The target is a DUF3293 domain-containing protein from Idiomarina.

Target sequence: MDATLLEHYKNTDYWFVVNGQKMTLSVGSTNSDFNTLCHDLNCKTGAFITAYNPQSRQLTFDENRERNQQLEAELVGFKGIRYFYGAGQDRSLQWPAEESFMVFGAQQQTVIDLARRYQQNAFLWIEYRHAAVLIDV

Starting nanobody, numbered sequentially along its chain: QVQLQESGGGLVQPGGSLRLSCAASGFTENIILMRWYRQAPGEEREFVAFITNFFGGTNYADSVKGRFTISRDNGKNTLYLQMNSLKPEDTAVYFCVAEDGGGNESWGQGTQVTVSS

Computed backbone of the complex, before any changes:
Amino acid sequence: MDATLLEHYKNTDYWFVVNGQKMTLSVGSTNSDFNTLCHDLNCKTGAFITAYNPQSRQLTFDENRERNQQLEAELVGFKGIRYFYGAGQDRSLQWPAEESFMVFGAQQQTVIDLARRYQQNAFLWIEYRHAAVLIDV
Amino acid sequence: QVQLQESGGGLVQPGGSLRLSCAASGFTENIILMRWYRQAPGEEREFVAFITNFFGGTNYADSVKGRFTISRDNGKNTLYLQMNSLKPEDTAVYFCVAEDGGGNESWGQGTQVTVSS
């Protein structure tokens, strides 16, 4: 991953919604709301993933939503995971938000495989009581 | 909690059509998935179809592909199952099921579909 793309991801807010409440993750930070949800959901892992804009190439709105439709259908088939709606939003607000999923309870390799299938350069990974990190795919 | 009410079941001849409805009420904000299941007498409940809440992805049991269509209205609180080319094997009680992001499920009471010549 080149340095420009990495800096973009570090300047992005990754928000998701649980029971009407918005929660936000950032690269390099721990998150107390995430840790609390891990207890509530009896899990230790989180992944923020999307099918939008494969290989960082901008697609149309309809193309991106169709790709996320496919990803959502796959997520509901995985046992033992939970997921919530969210989006990645550049802090400068210069780009449209990328609609995404916050996934709890998946193994990291499972998420790597999904990211590869949807041609994603990276995804956000977070573990209980650890800082969120980017996983280069 | 989510409450589900099915309707639209009935008696129909083979080859006919029915449209089932499922109205959802209560706390619906965190629903991620809605499904149809069916159960024939003396058999286990079997999956029929699902639709995902955020992006509307669908999936069907092989036995109903091409004949049944799951959808929901623009208001998002009503689920439908359009059943075409009905067969006697489709005779069952049809259940609507909602799942939230925490893994909790809510079930309707079911609606009877009977396909008989």

All structures and outcomes here come from a structural model, so they are plausible predictions that no experiment has checked.

What does G57L do, putting leucine in place of a CDR2 glycine that only grazes the target's Q69? The variant ranks far lower than the starting design, which remains the template. It cannot be placed reliably on the target, so the cause is uncertain, but the loop may need glycine's small size or backbone freedom.

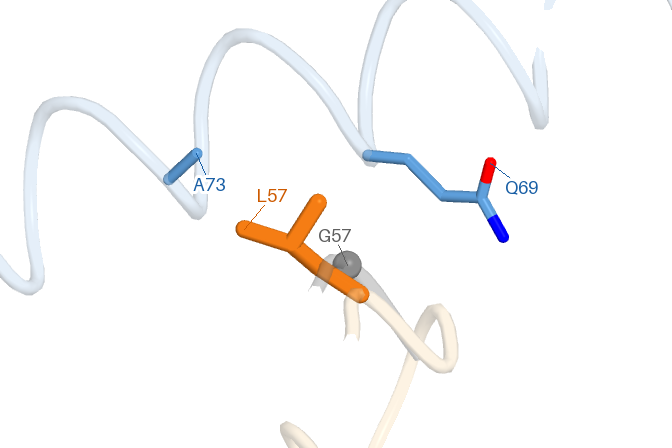
G57L near target Q69 and A73, with the old side chain gray, the new one orange and target residues blue. Here and below, any dashes link polar atoms that lie close in one sampled model; the discussion ignores those that don't recur across predictions.

How does F54R fare, given that this CDR2 phenylalanine lies against the target's E72, Y83 and Y85? It is predicted to bind better and becomes the template. R54 still rests on Y85, now hydrogen-bonds to it through the backbone, and forms a salt bridge with the target's E99. That charge pairing probably outweighs the cost of sitting near the target's positive R65.

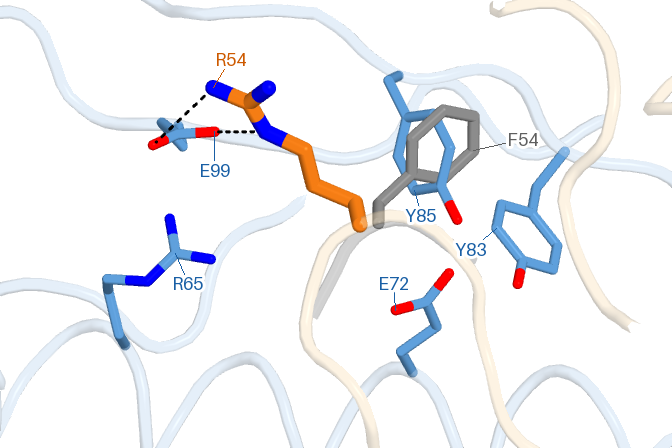
F54R among target R65, E72, Y83, Y85 and E99.

In CDR3, G103 just brushes the target's R82, so what follows from G103A? The ranking hardly moves, and the template keeps glycine. The added methyl group settles against R82, a contact that seems tolerated but of little value.

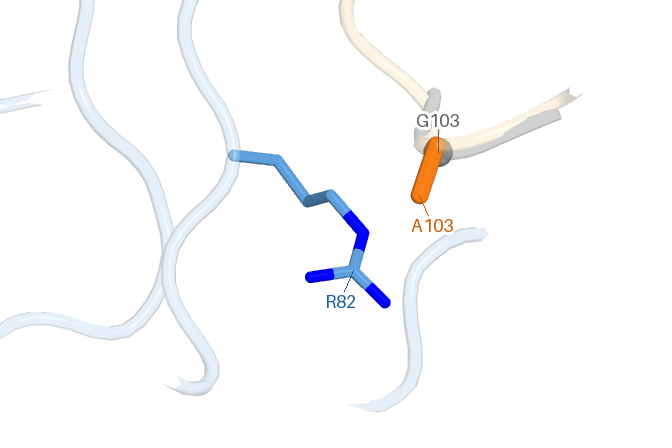
G103A beside target R82.

What about G101R, at a CDR3 glycine in faint contact with the target's R82, Y83 and F84? This is expected to be a far weaker binder and is dropped. No dependable binding arrangement emerges. The loop may run too close to this target strand to accommodate a long, charged side chain.

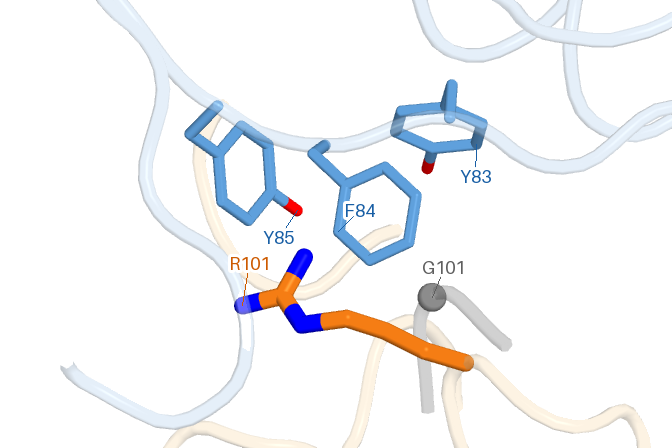
G101R with target Y83, F84 and Y85.

How does G56V compare, replacing a CDR2 glycine that lightly touches the target's Q69? It ranks far lower, leaving the template unchanged. The model finds no convincing fit to the target, perhaps because branched valine disfavors a loop shape that glycine allows.

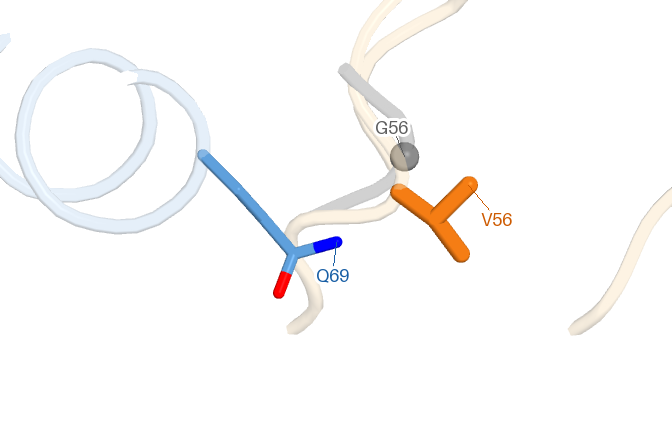
G56V near target Q69, with the variant overlaid on the template's pose.

What happens with N53L, where the CDR2 asparagine makes only marginal contact with the target's E72 and Y85? Predicted binding is about the same, and the mutation is not kept. Leucine merely skims Y85, although the binder's F55 gains contact with that residue. Position 53 appears to contribute little through either side chain.

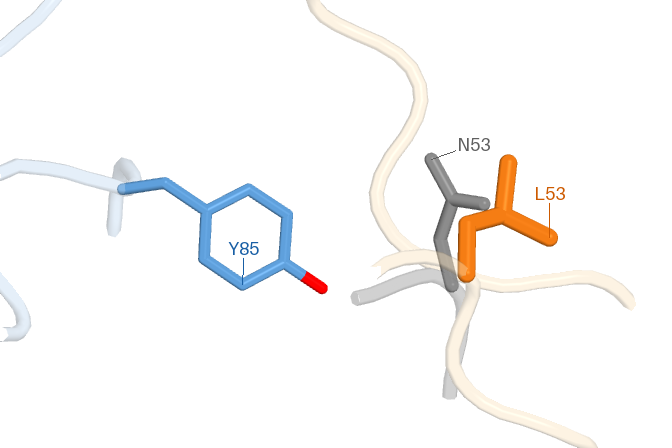
N53L beside target Y85.

What is the effect of R54G, which removes the side chain that rests on the target's Y85 and pairs with its E99? The variant is a far poorer predicted binder, so arginine stays. No reliable complex is modelled. Glycine offers neither the packing that phenylalanine and arginine share nor the salt bridge, and it may also make the loop too flexible.

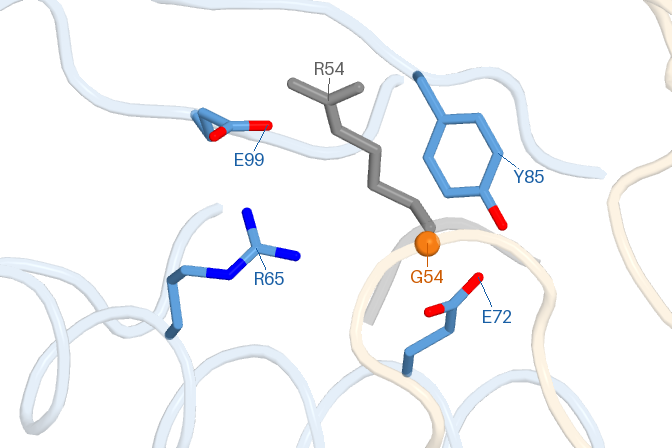
R54G overlaid on the template's pose, with target R65, E72, Y85 and E99.

G102 in CDR3 hydrogen-bonds through its backbone to the target's R82, so what does G102F change? It ranks higher and joins F54R in the template. The backbone bond survives, while the ring lies against the target's V18, L37, L41 and F84. Covering this hydrophobic patch is the likely source of the gain.

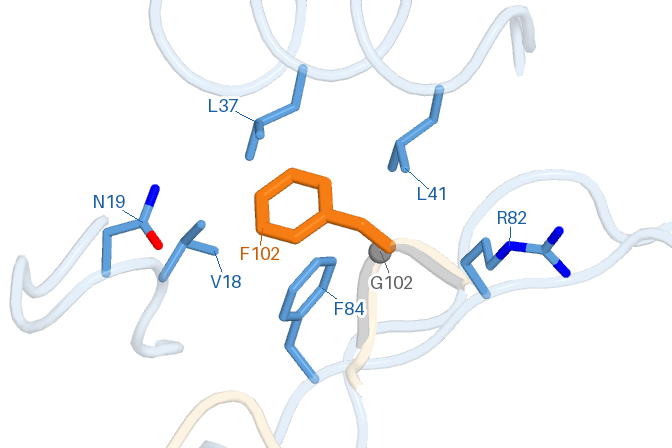
G102F among target V18, N19, L37, L41, R82 and F84.

What comes of N30I + T52Y + F102L + G103W, when N30 and T52 hydrogen-bond to the target's N19 and E72 respectively, F102 covers its hydrophobic patch, and G103 brushes its R82? The combination is predicted to bind far worse, and none of it is kept. It has no trustworthy placement on the target. Lost hydrogen bonds or crowding by the new rings could be responsible, but this trial cannot separate the mutations.

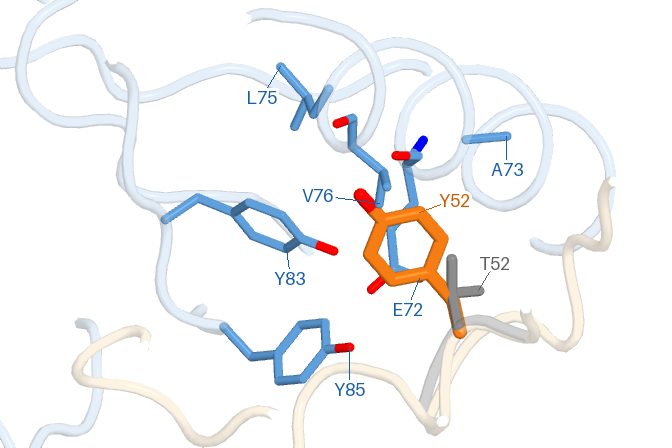
T52Y overlaid on the template's pose, with target E72, A73, L75, V76, Y83 and Y85.

And what of E29F + L33V + F55Y + E99R, when the binder's E29 and E99 have no lasting target contact, L33 touches the target's V76, and F55 sits among its R65, N68, Q69, E99 and F101? This is expected to be a stronger binder, and all four mutations enter the template.

Y55 keeps most of the ring's packing and adds hydrogen bonds to the target's N68 and E99. The binder's R99 lies against the target's G80 and I81 and bonds to the I81 backbone, while the unchanged R35 gains a bond to the backbone of the target's V76. V33 still touches V76, and F29 finds no steady partner. The new polar contacts plausibly help, though no single mutation can be credited.

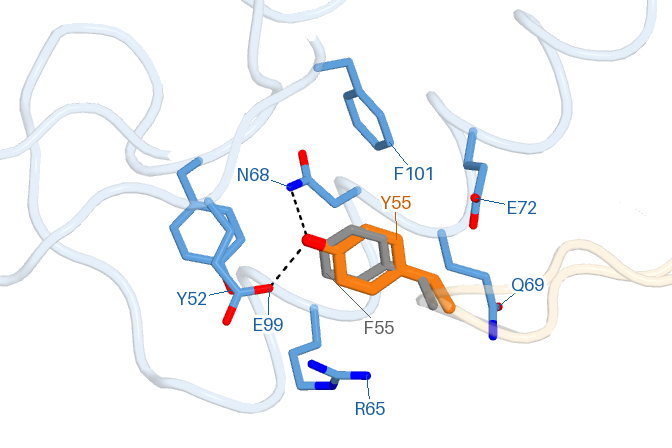
F55Y among target Y52, R65, N68, Q69, E72, E99 and F101.

How does I31L + I32P + G56L + F102L fare, given that I31 grazes the target's Y85, I32 rests on its Y83 and Y85, G56 skims its Q69 and E72, and F102 meets its V18, N19, L41 and F84? It ranks far lower and is set aside. P32 still meets both tyrosines, but L31 has no steady contact and L56 only brushes Q69. L102 packs against L41 alone, and the binder's N30 loses its bonds to N19. Poorer coverage of the patch or strain in the loops may contribute, in unknown shares.

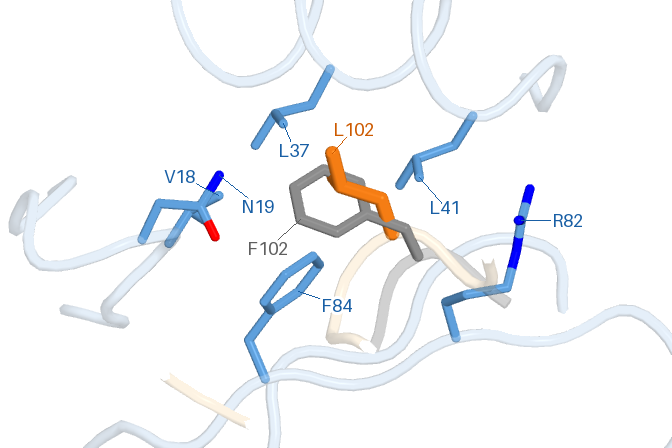
F102L among target V18, N19, L37, L41, R82 and F84.

What does Y55D do, replacing a ring that lies along the target's helix and hydrogen-bonds to its N68 and E99? The variant is predicted to bind far worse, so tyrosine stays. Aspartate still touches the target's R65 and Q69, but loses those hydrogen bonds and sits near the target's acidic E72 and E99. Charge repulsion probably compounds the loss of aromatic packing.

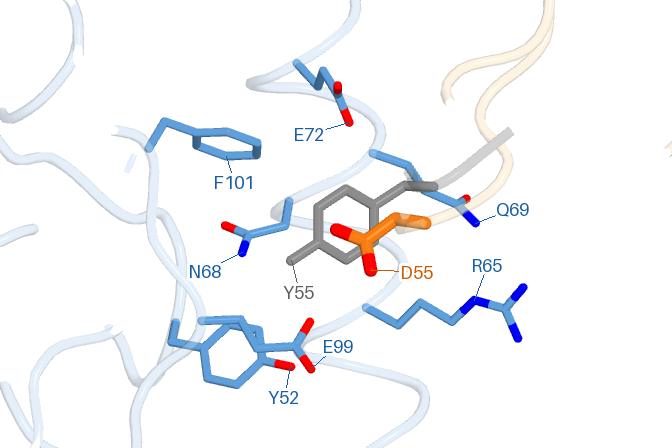
Y55D among target Y52, R65, N68, Q69, E72, E99 and F101.

N30 in CDR1 hydrogen-bonds to the side chain and backbone of the target's N19 and touches its F84, so what follows from N30T? It is an about equally good predicted binder, and the template keeps asparagine. Threonine barely reaches N19. The lost bonds apparently add little, perhaps because water can satisfy the same groups.

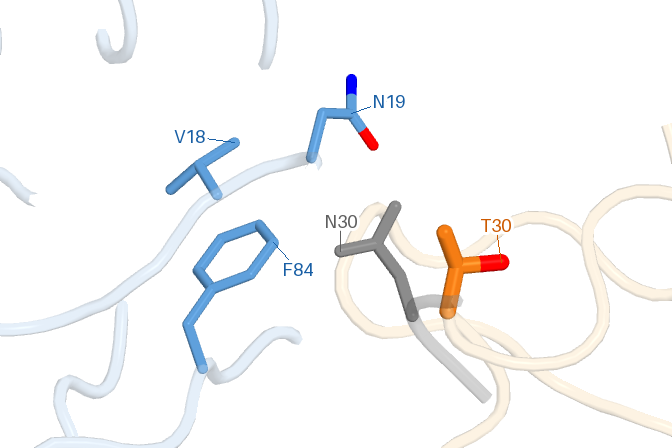
N30T near target V18, N19 and F84.

What happens with R35S + R54K + R99L + G101L, when R35, R99 and G101 bond to the target's backbone at V76, I81 and Y83 respectively, and R54 pairs with the target's E99? The result is a far poorer predicted binder, and the template stands. K54 preserves the salt bridge, but S35 and L99 lose steady contact. L101 touches the target's F84 and no longer makes the backbone bond to Y83. A looser hold along that strand is one possible explanation, though no mutation is isolated here.

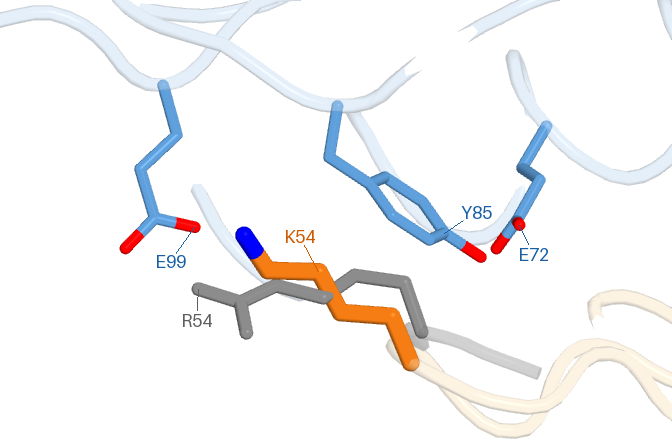
R54K with target E72, Y85 and E99.

How does T52G compare, given that this CDR2 threonine hydrogen-bonds to the target's E72 and fits against both E72 and V76? It ranks lower and is not adopted. Glycine is left with only a slight touch on E72, suggesting that threonine's hydroxyl, its compact packing or both are useful.

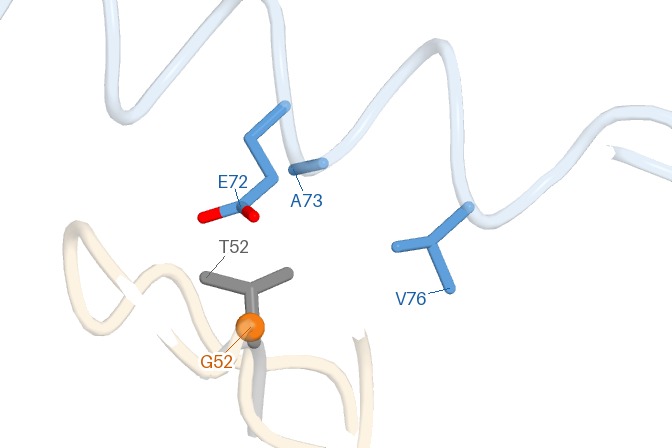
T52G beside target E72, A73 and V76.

What is the effect of R35L, at a CDR1 arginine that bonds to the backbone of the target's V76? The variant is predicted to bind about as well, and the template retains arginine. Leucine makes no lasting target contact, so the bond looks dispensable. Its loss alone therefore probably does not explain the drop in the trial containing R35S.

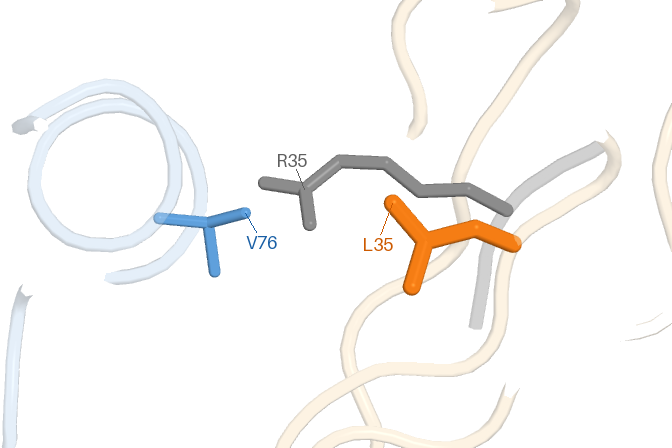
R35L near target V76.

What does T52I do, exchanging the threonine that bonds to the target's E72 and touches its V76 for a larger, nonpolar residue? It is expected to be a far weaker binder, so threonine stays. Isoleucine contacts E72, A73 and V76 but cannot make the hydrogen bond. The binder's F50 also loses contact with V76, and R54 loses its backbone bond to E72. Since glycine costs less, the extra bulk may be displacing neighbors as well as leaving the acid short of partners.

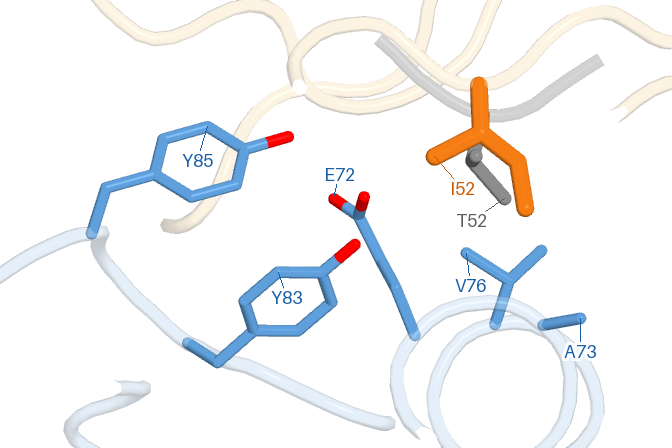
T52I with target E72, A73, V76, Y83 and Y85.

The best design carries E29F + L33V + F54R + F55Y + E99R + G102F. It ranks far higher than the starting nanobody, and its interface is predicted with confidence.

Its sequence: QVQLQESGGGLVQPGGSLRLSCAASGFTFNIIVMRWYRQAPGEEREFVAFITNRYGGTNYADSVKGRFTISRDNGKNTLYLQMNSLKPEDTAVYFCVARDGFGNESWGQGTQVTVSS

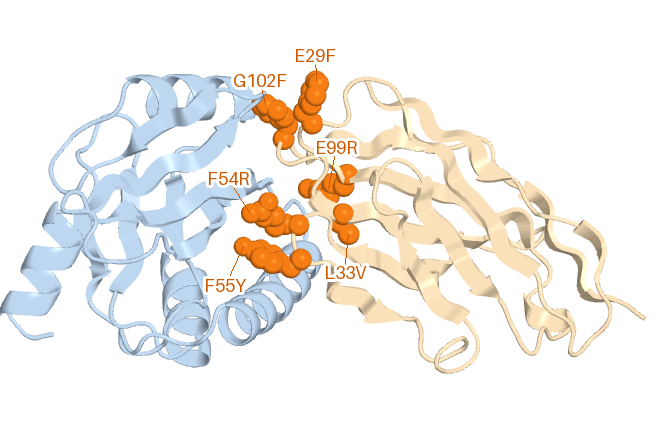
The whole final complex, with the target pale blue, the binder pale orange and side chains that differ from the start as orange spheres.

Against this target, the predictions favor a CDR2 that combines packing with partners for the target's acidic E72 and E99. That means a small hydrogen-bonding threonine at binder position 52, an arginine at 54 that reaches both Y85 and E99 on the target, and an aromatic ring at 55, where tyrosine adds hydrogen bonds.

In CDR3, they favor phenylalanine at 102 to cover the target's V18, L41 and F84, and glycine at 101 to pair with the backbone of its Y83. Arginine at binder position 99 adds contact with the target's G80 and I81, though its separate value is untested. Nonpolar binder residues complete the interface, with I32 on the target's Y83 and Y85, and V33 and F50 on its V76. Binder positions 30, 35, 53 and 103 each tolerate the single mutation tried, without gain.

The predictions argue against replacing the binder's glycines at 56, 57 and 101 with bulky residues, removing the side chains at 52 and 54, enlarging 52, or putting an acid at 55.